# Reshaping a minibinder against a glycosyl hydrolase

The target is a glycosyl hydrolase from Actinomycetota, and the chain used here may be just one domain of the enzyme. The site is built mostly from β-strands, with hydrophobic side chains and stretches of accessible backbone flanked by a couple of glutamates.

Target sequence: MLAASPTSGTVLATTSAGLLMSQDEGTTWTSLAPPEVAVLAAWADEETIVTSSAAGRLATSSDAGQTWTLHPKSIGPAEALWAGRTSDGQLEIIASVNGRVISTTDAGRTTQTLVQ

Starting binder, 68 residues: RLPEEVEEVEVHRIGDRILVLFRSKDGIIAMLLVEADDPDSARLGIPRSRAPPRAYVRAAQEIVEELR

Modelled complex:
């Protein structure tokens, strides 16, 4: 399944062949290998990618998908994922899970409910 | 105007930001976080939708502009 990110002109695609990325608006593609199969992905910035597995285990890359950190604590199965940076530079991840909206700044170690 | 699959839009103010959620019959399909004083700051995660991502960005910008 192909999904495009409007941020920074990059495109992420979830496909049967895995997670693909283009940094040139679809002209060339790189295969990314997150540590678990990604069903959701988001850019936090030009170099930072966040993925979620179907069960909600997060993985992050700070080098545009070249290397990954798998974060062991699941946030639950998410419907949507957003990523960005706080004013002090922390990685902010927001997800809709079971009809609630949660946020985390520690890659799922702790979460706060933003919307009931 | 909204993509046709959208049945509901939720708008939540969270501090200085506005969270805009787009719902279809299948649940939340797009989520944007927008600085309340800057609608051009709208940023979209990857939507679960075949509609162009820019349609969600434009809709969120218009919503935030009307709330200012």

The binder initially laid four strands against this site. Its H12, I14 and L19 touched target V115, L114 and V101 respectively, while its M31 and L33 met the patch around target W82. Binder R17 formed a salt bridge with target E92, and binder R43 hydrogen-bonded to the target's backbone.

Every structure and every shift in binding described here was computed, not measured. A script chose the changes, all in the binder, and each candidate was compared with the parent, meaning the best design up to that point.

## 1. I46S

Our model estimated that I46S improved binding. On the binder's fourth strand, isoleucine had rested against target A3, L12 and A41. Serine instead touched target L40 and L81, hydrogen-bonded to the backbone of A41 and paired backbone to backbone with L81. The smaller side chain probably let the strand settle close enough to make those bonds. This candidate became the parent.

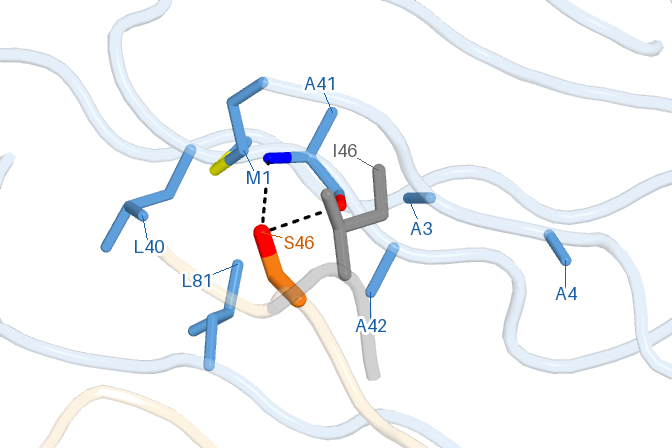
I46S near target A3, L40, A41 and L81, with the old side chain gray, the new one orange and target residues blue. Each close-up shows one of several predicted models, with close polar atoms joined by dashes; the discussion ignores those that don't recur across predictions.

## 2. L33M, R43V and S46L

For L33M, R43V and S46L together, the predicted effect on binding was unfavorable. Methionine kept contact with target W82 but lost I94. Valine gave up arginine's hydrogen bonds to the backbone of target W43 and A83. Leucine leaned toward target M1, L2 and A3 and lost both of serine's hydrogen bonds. Any of these losses could have contributed, and the parent stayed.

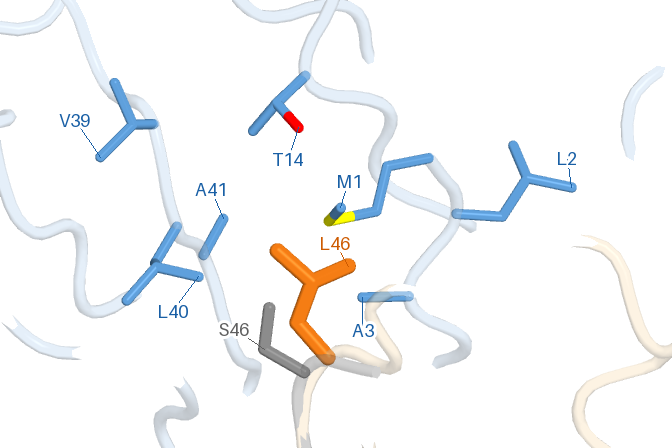
S46L beside target M1, L2, A3 and A41.

## 3. I14Q, R17M and L33I

The thing to know about I14Q, R17M and L33I is that they sharply weakened the predicted interaction. No reliable binding pose emerged, so only the old contacts are known: binder I14 with target L114, R17 with E92, and L33 with W82 and I94. Methionine cannot form a salt bridge, but the three changes cannot be judged separately.

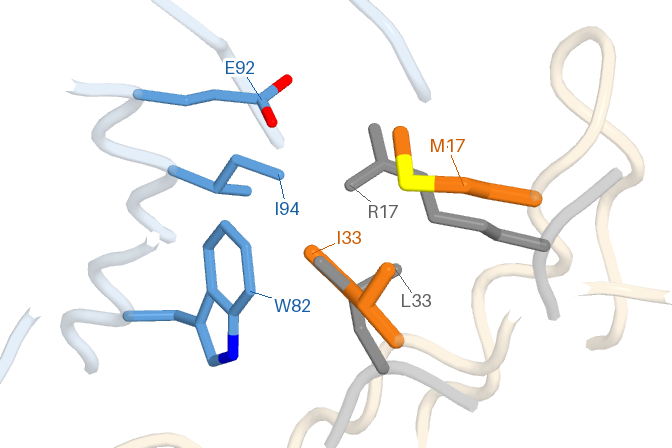
L33I and R17M with target W82, E92 and I94.

## 4. I14Y, R17Y and R43Y

Modeling suggested that I14Y, R17Y and R43Y greatly loosened binding relative to the parent. The binder could not be placed with confidence. Bulky, neutral rings had replaced the isoleucine against target L114, the arginine paired with E92 and the arginine bonded to the W43 and A83 backbone. Crowding and lost polar bonds were both plausible causes.

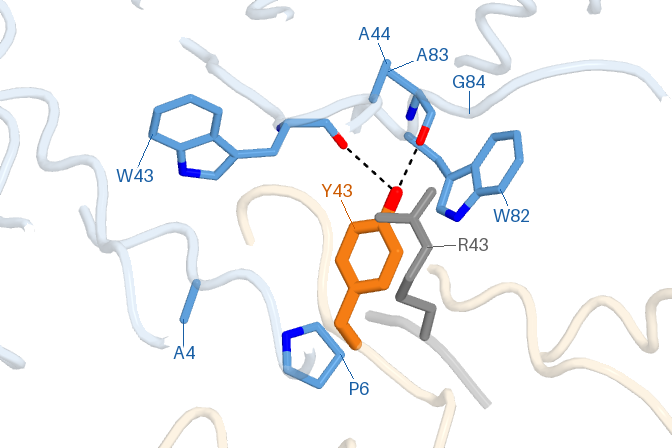
R43Y near target P6, W43, W82 and A83.

## 5. L33D

The predicted effect of L33D on binding was strongly unfavorable, and no dependable pose remained. Leucine, on the binder's third strand, had nestled against target W82 and I94. Aspartate is shorter and charged, and burying it against such greasy partners would mean shedding water with little in return. Made alone, this change gave good evidence for keeping position 33 hydrophobic.

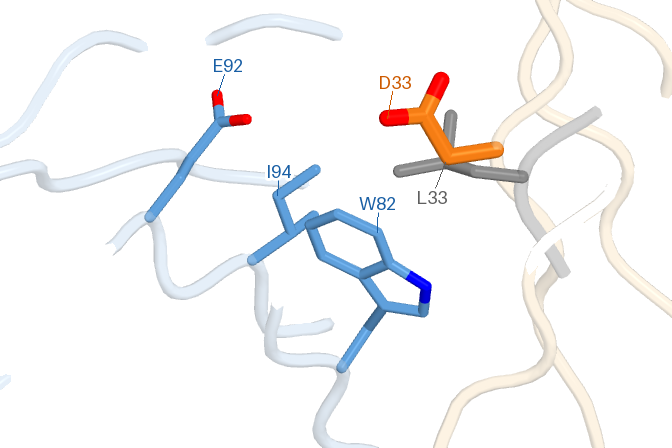
L33D facing target W82, E92 and I94.

## 6. I14L

The I14L variant was predicted to engage the target about as strongly as the parent did. On the first strand, leucine only grazed target L114, where isoleucine had made steady contact, and binder L19 slipped off target V101. The similar size and chemistry of the two side chains may explain the tolerance. The change was not kept at this point.

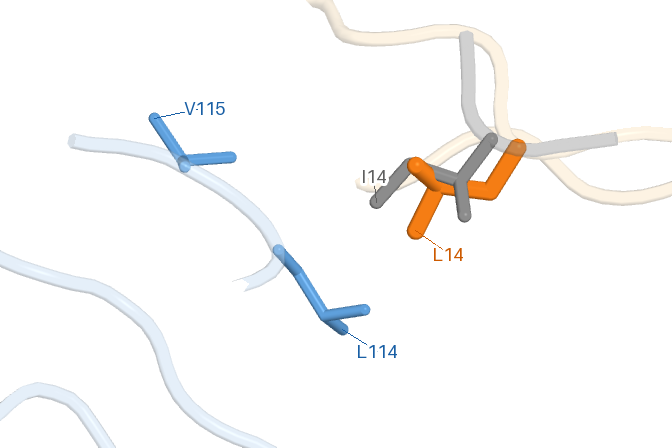
I14L beside target L114 and V115.

## 7. R43G

Our model estimated that R43G diminished binding. Glycine preserved the backbone hydrogen bond to target W82, but lost arginine's contacts with P6 and the W82 side chain, along with its bonds to the backbone of W43 and A83. A few contacts appeared elsewhere, such as binder R48 with target M1. They apparently could not replace a long side chain that both covered surface and donated hydrogen bonds.

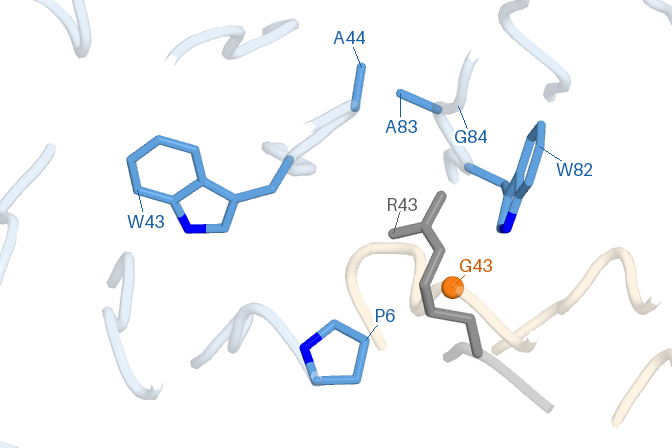
R43G among target P6, W43, W82 and A83.

## 8. R17Q, R43I and S46N

When R17Q, R43I and S46N were evaluated together, the computed verdict was heavily unfavorable. There was no trustworthy pose to inspect. The changes removed the charge facing target E92, removed the side-chain donors for the W43 and A83 backbone, and enlarged the residue beside A41 and L81. Their individual costs remained unknown.

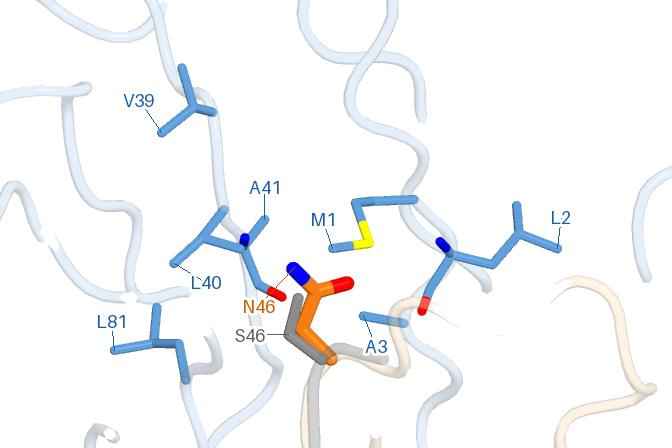
S46N near target L40, A41 and L81.

## 9. H12F, I14A and S46F

The main point about H12F, I14A and S46F is that they weakened the predicted interaction drastically. The model found no convincing placement. In the parent, binder H12 and I14 had touched target V115 and L114, and S46 had sat close to A41 and L81. Alanine may have been too short or either ring too large.

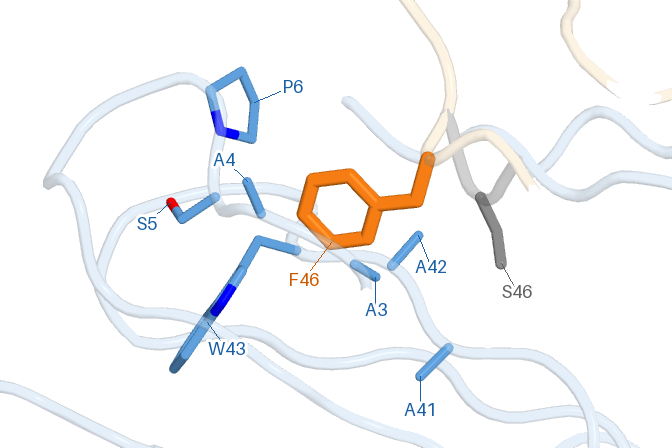
S46F with target A3, A4, A41 and A42.

## 10. I14L, L21E and Y56F

The modeled complex suggested that I14L, L21E and Y56F tightened binding. Position 14 stayed against target L114. Position 21, on the second strand, went from firm contact with target V101 to brushing V101 and S96. Position 56, in the binder's helix, had no steady target contact before or after. Meanwhile, binder I28 moved from target S96 to E79 and A80.

I14L alone had been neutral, which hints at a role for the other changes, though neither was isolated. All three were carried into the new parent.

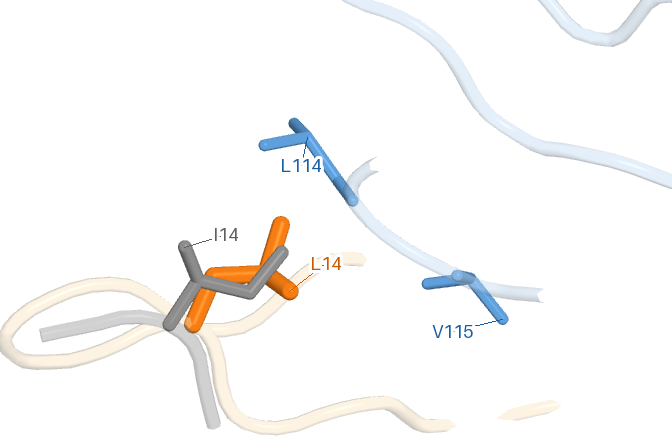
I14L next to target L114 and V115.

## 11. R48K

R48K came out as essentially neutral for predicted binding. In the loop after the fourth strand, lysine preserved arginine's hydrogen bond to the backbone of target E79, while trading contact with L40 for M1 and E79. One long, positive side chain seemed able to stand in for another, and the parent was retained.

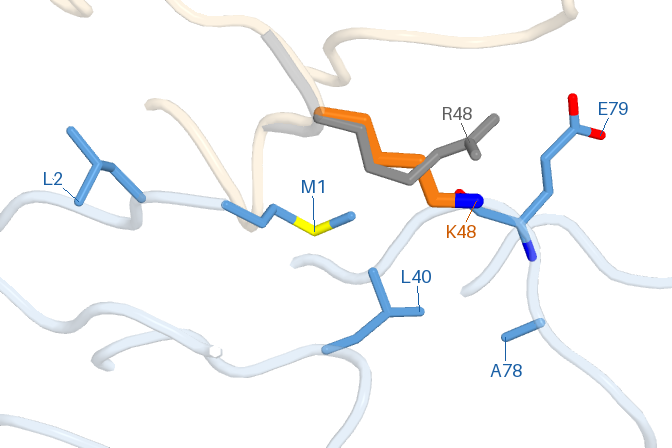
R48K near target M1, L40 and E79.

## 12. R17Y, G27I and G45V

The variant carrying R17Y, G27I and G45V was predicted to bind far less strongly than the parent. Its pose was unresolved. Tyrosine removed the charge that paired with target E92. Binder G27 had lain lightly against target E79, and G45 against A4, A42, L81 and W82. Branched side chains might have crowded those spots or strained the backbone, but neither glycine was changed alone.

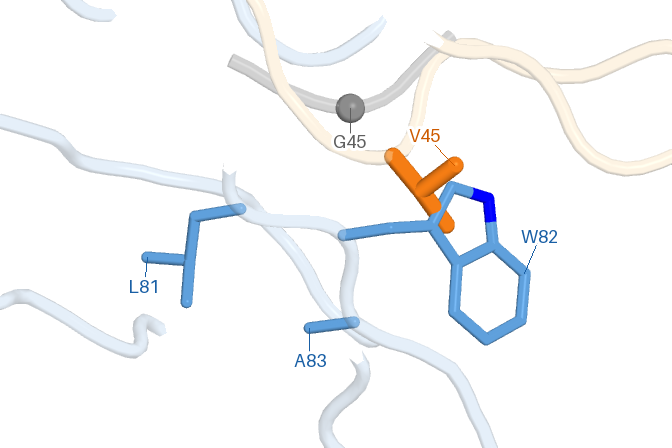
G45V laid onto the parent's pose, with target L81, W82 and A83.

## 13. S46F

Our model estimated that S46F on its own greatly reduced binding. The backbone pairing with target L81 survived, but the hydrogen bond to A41 vanished, and the ring lay against M1, A3 and L40. Isoleucine had also done worse than serine here, as had combinations containing leucine or asparagine. The simplest inference is that this position has little room.

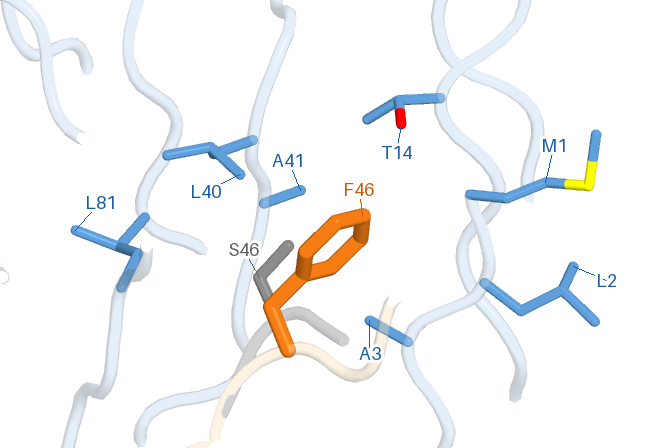
S46F among target M1, A3, L40, A41 and L81.

## 14. E35D

E35D was assessed for its effect on binding, and the prediction was neutral. Neither glutamate nor aspartate at this third-strand position made lasting contact with the target. Shortening the side chain while preserving its charge apparently disturbed little, and the change was set aside.

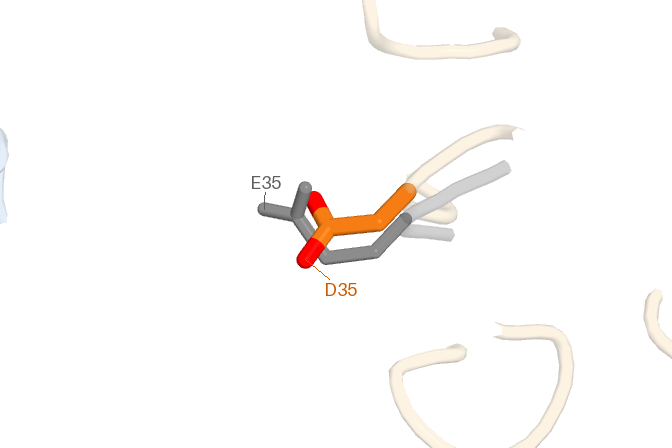
E35D, with no target residue close enough to be drawn.

## 15. L44T

What matters about L44T is that it weakened the predicted interaction. Both leucine and threonine on the fourth strand only skimmed target A4 and W82, and binder R43 even gained contact with W82. The contacts do not explain this result. The parent kept its leucine.

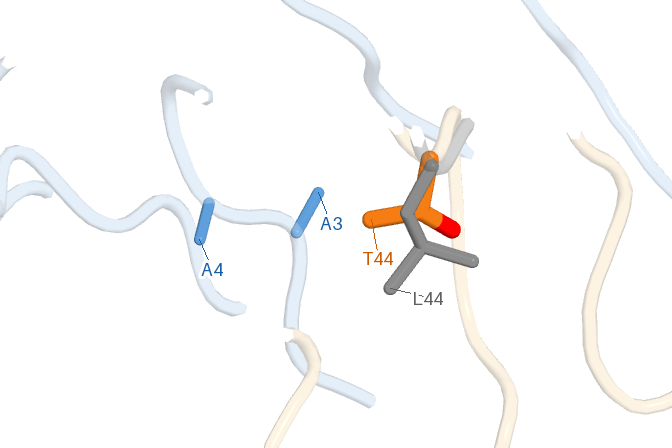
L44T beside target A3 and A4.

## 16. P47F

The modeled complex indicated that P47F tightened binding relative to the parent. Proline, just past the fourth strand, had touched target L2 and A3. Phenylalanine kept the L2 contact and added a backbone-to-backbone hydrogen bond with it. Proline has no backbone NH, so replacing it may have mattered as much as adding a ring.

Elsewhere, binder E21 gained a hydrogen bond to target S96, binder R23 formed a salt bridge with target E79, and binder M31 reached target L81. Binder S46 lost its bond to target A41. This candidate became the parent.

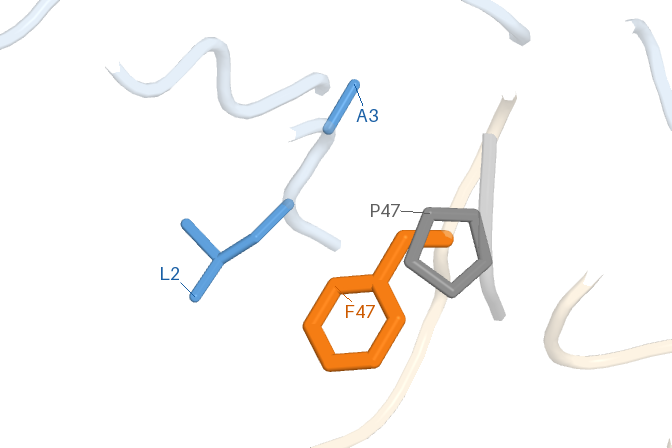
P47F against target L2 and A3.

## 17. H12R

The computed effect of H12R on binding was negligible. Histidine on the first strand had touched target V115, and arginine reached both V115 and V101. Those valines offer no partner for a charge, which may be why the extra reach brought no clear benefit. Histidine stayed.

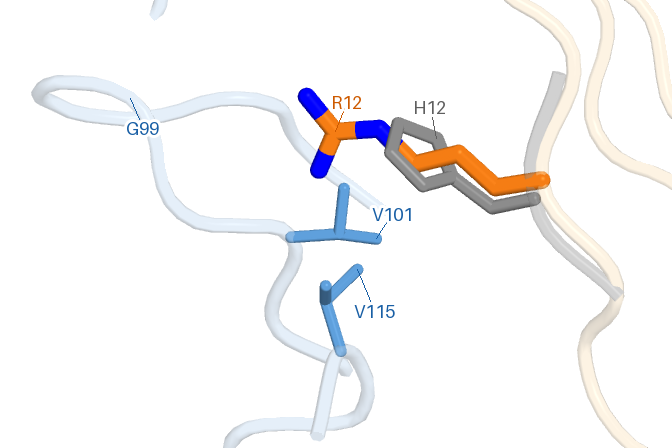
H12R near target V101 and V115.

## 18. R48F

The R48F variant was expected to hold the target about as well as the parent did. Arginine, by now resting on target M1, gave way to a ring against L40. With lysine also tolerated earlier, this loop position appeared to have no strong need for a particular side chain. The change was not adopted.

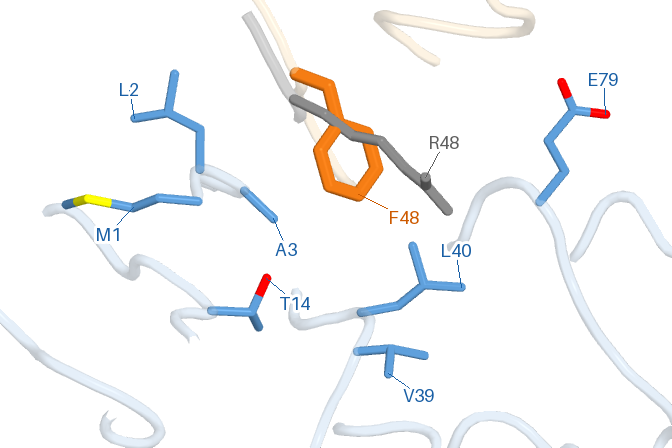
R48F near target M1, L40 and E79.

## 19. L33Q, L44Y and F47A

Our model estimated that L33Q, L44Y and F47A cut binding severely. Glutamine kept contact with target W82 but lost I94. Tyrosine settled against target A4 and P6, while alanine lost the backbone bond to L2 and only brushed L2 and A3. The salt bridge from binder R23 to target E79 also disappeared. The damage could not be assigned to one change, and the parent stood.

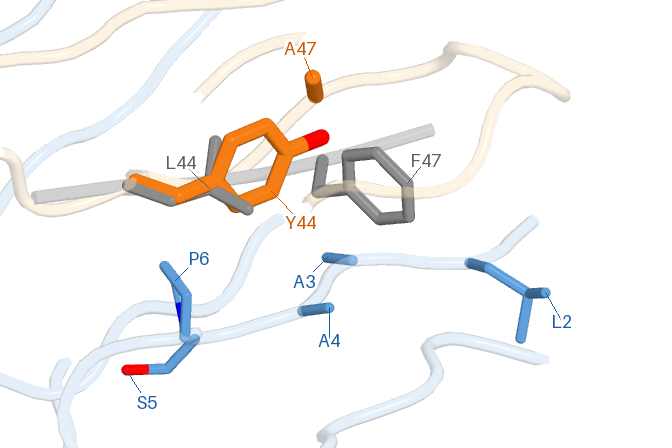
L44Y and F47A alongside target L2, A3, A4 and P6.

## What this target wants

The best design was candidate 16, carrying I14L, L21E, I46S, P47F and Y56F. It was predicted to bind far better than the starting design, with a confidently modeled interface.

Final binder: RLPEEVEEVEVHRLGDRILVEFRSKDGIIAMLLVEADDPDSARLGSFRSRAPPRAFVRAAQEIVEELR

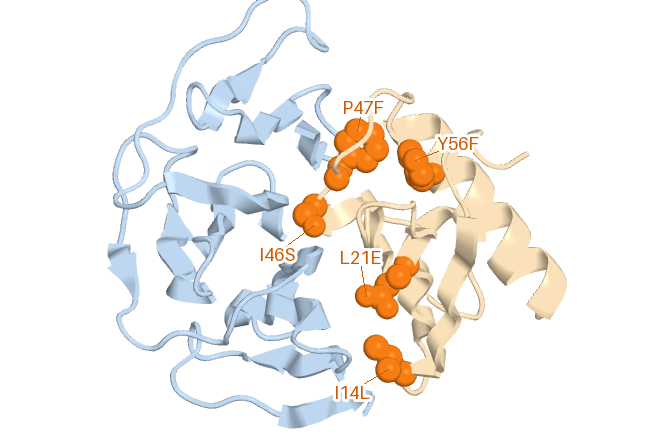
The final complex, with the target pale blue, the binder pale orange and side chains that differ from the start as orange spheres.

The predictions favor a binder that meets the target's backbone directly. That means a small residue such as serine at binder position 46, paired with target L81, and phenylalanine rather than proline at 47, paired with target L2. Arginine suits binder position 43, where it reaches the backbone of target W43 and A83.

They also favor hydrophobic cover from binder M31 and L33 around target W82, with leucine or isoleucine at 14 against target L114. Binder R17, R23 and E21 supplied polar links to target E92, E79 and S96 respectively, though none was tested alone. Binder positions 12, 35 and 48 tolerated the single changes tried.

The clearest things to avoid in the binder are bulk at 46, aspartate at 33, stripping the side chain from 43 and threonine at 44. Replacing R17 also deserves caution, since every combination that did so was predicted to bind far more weakly.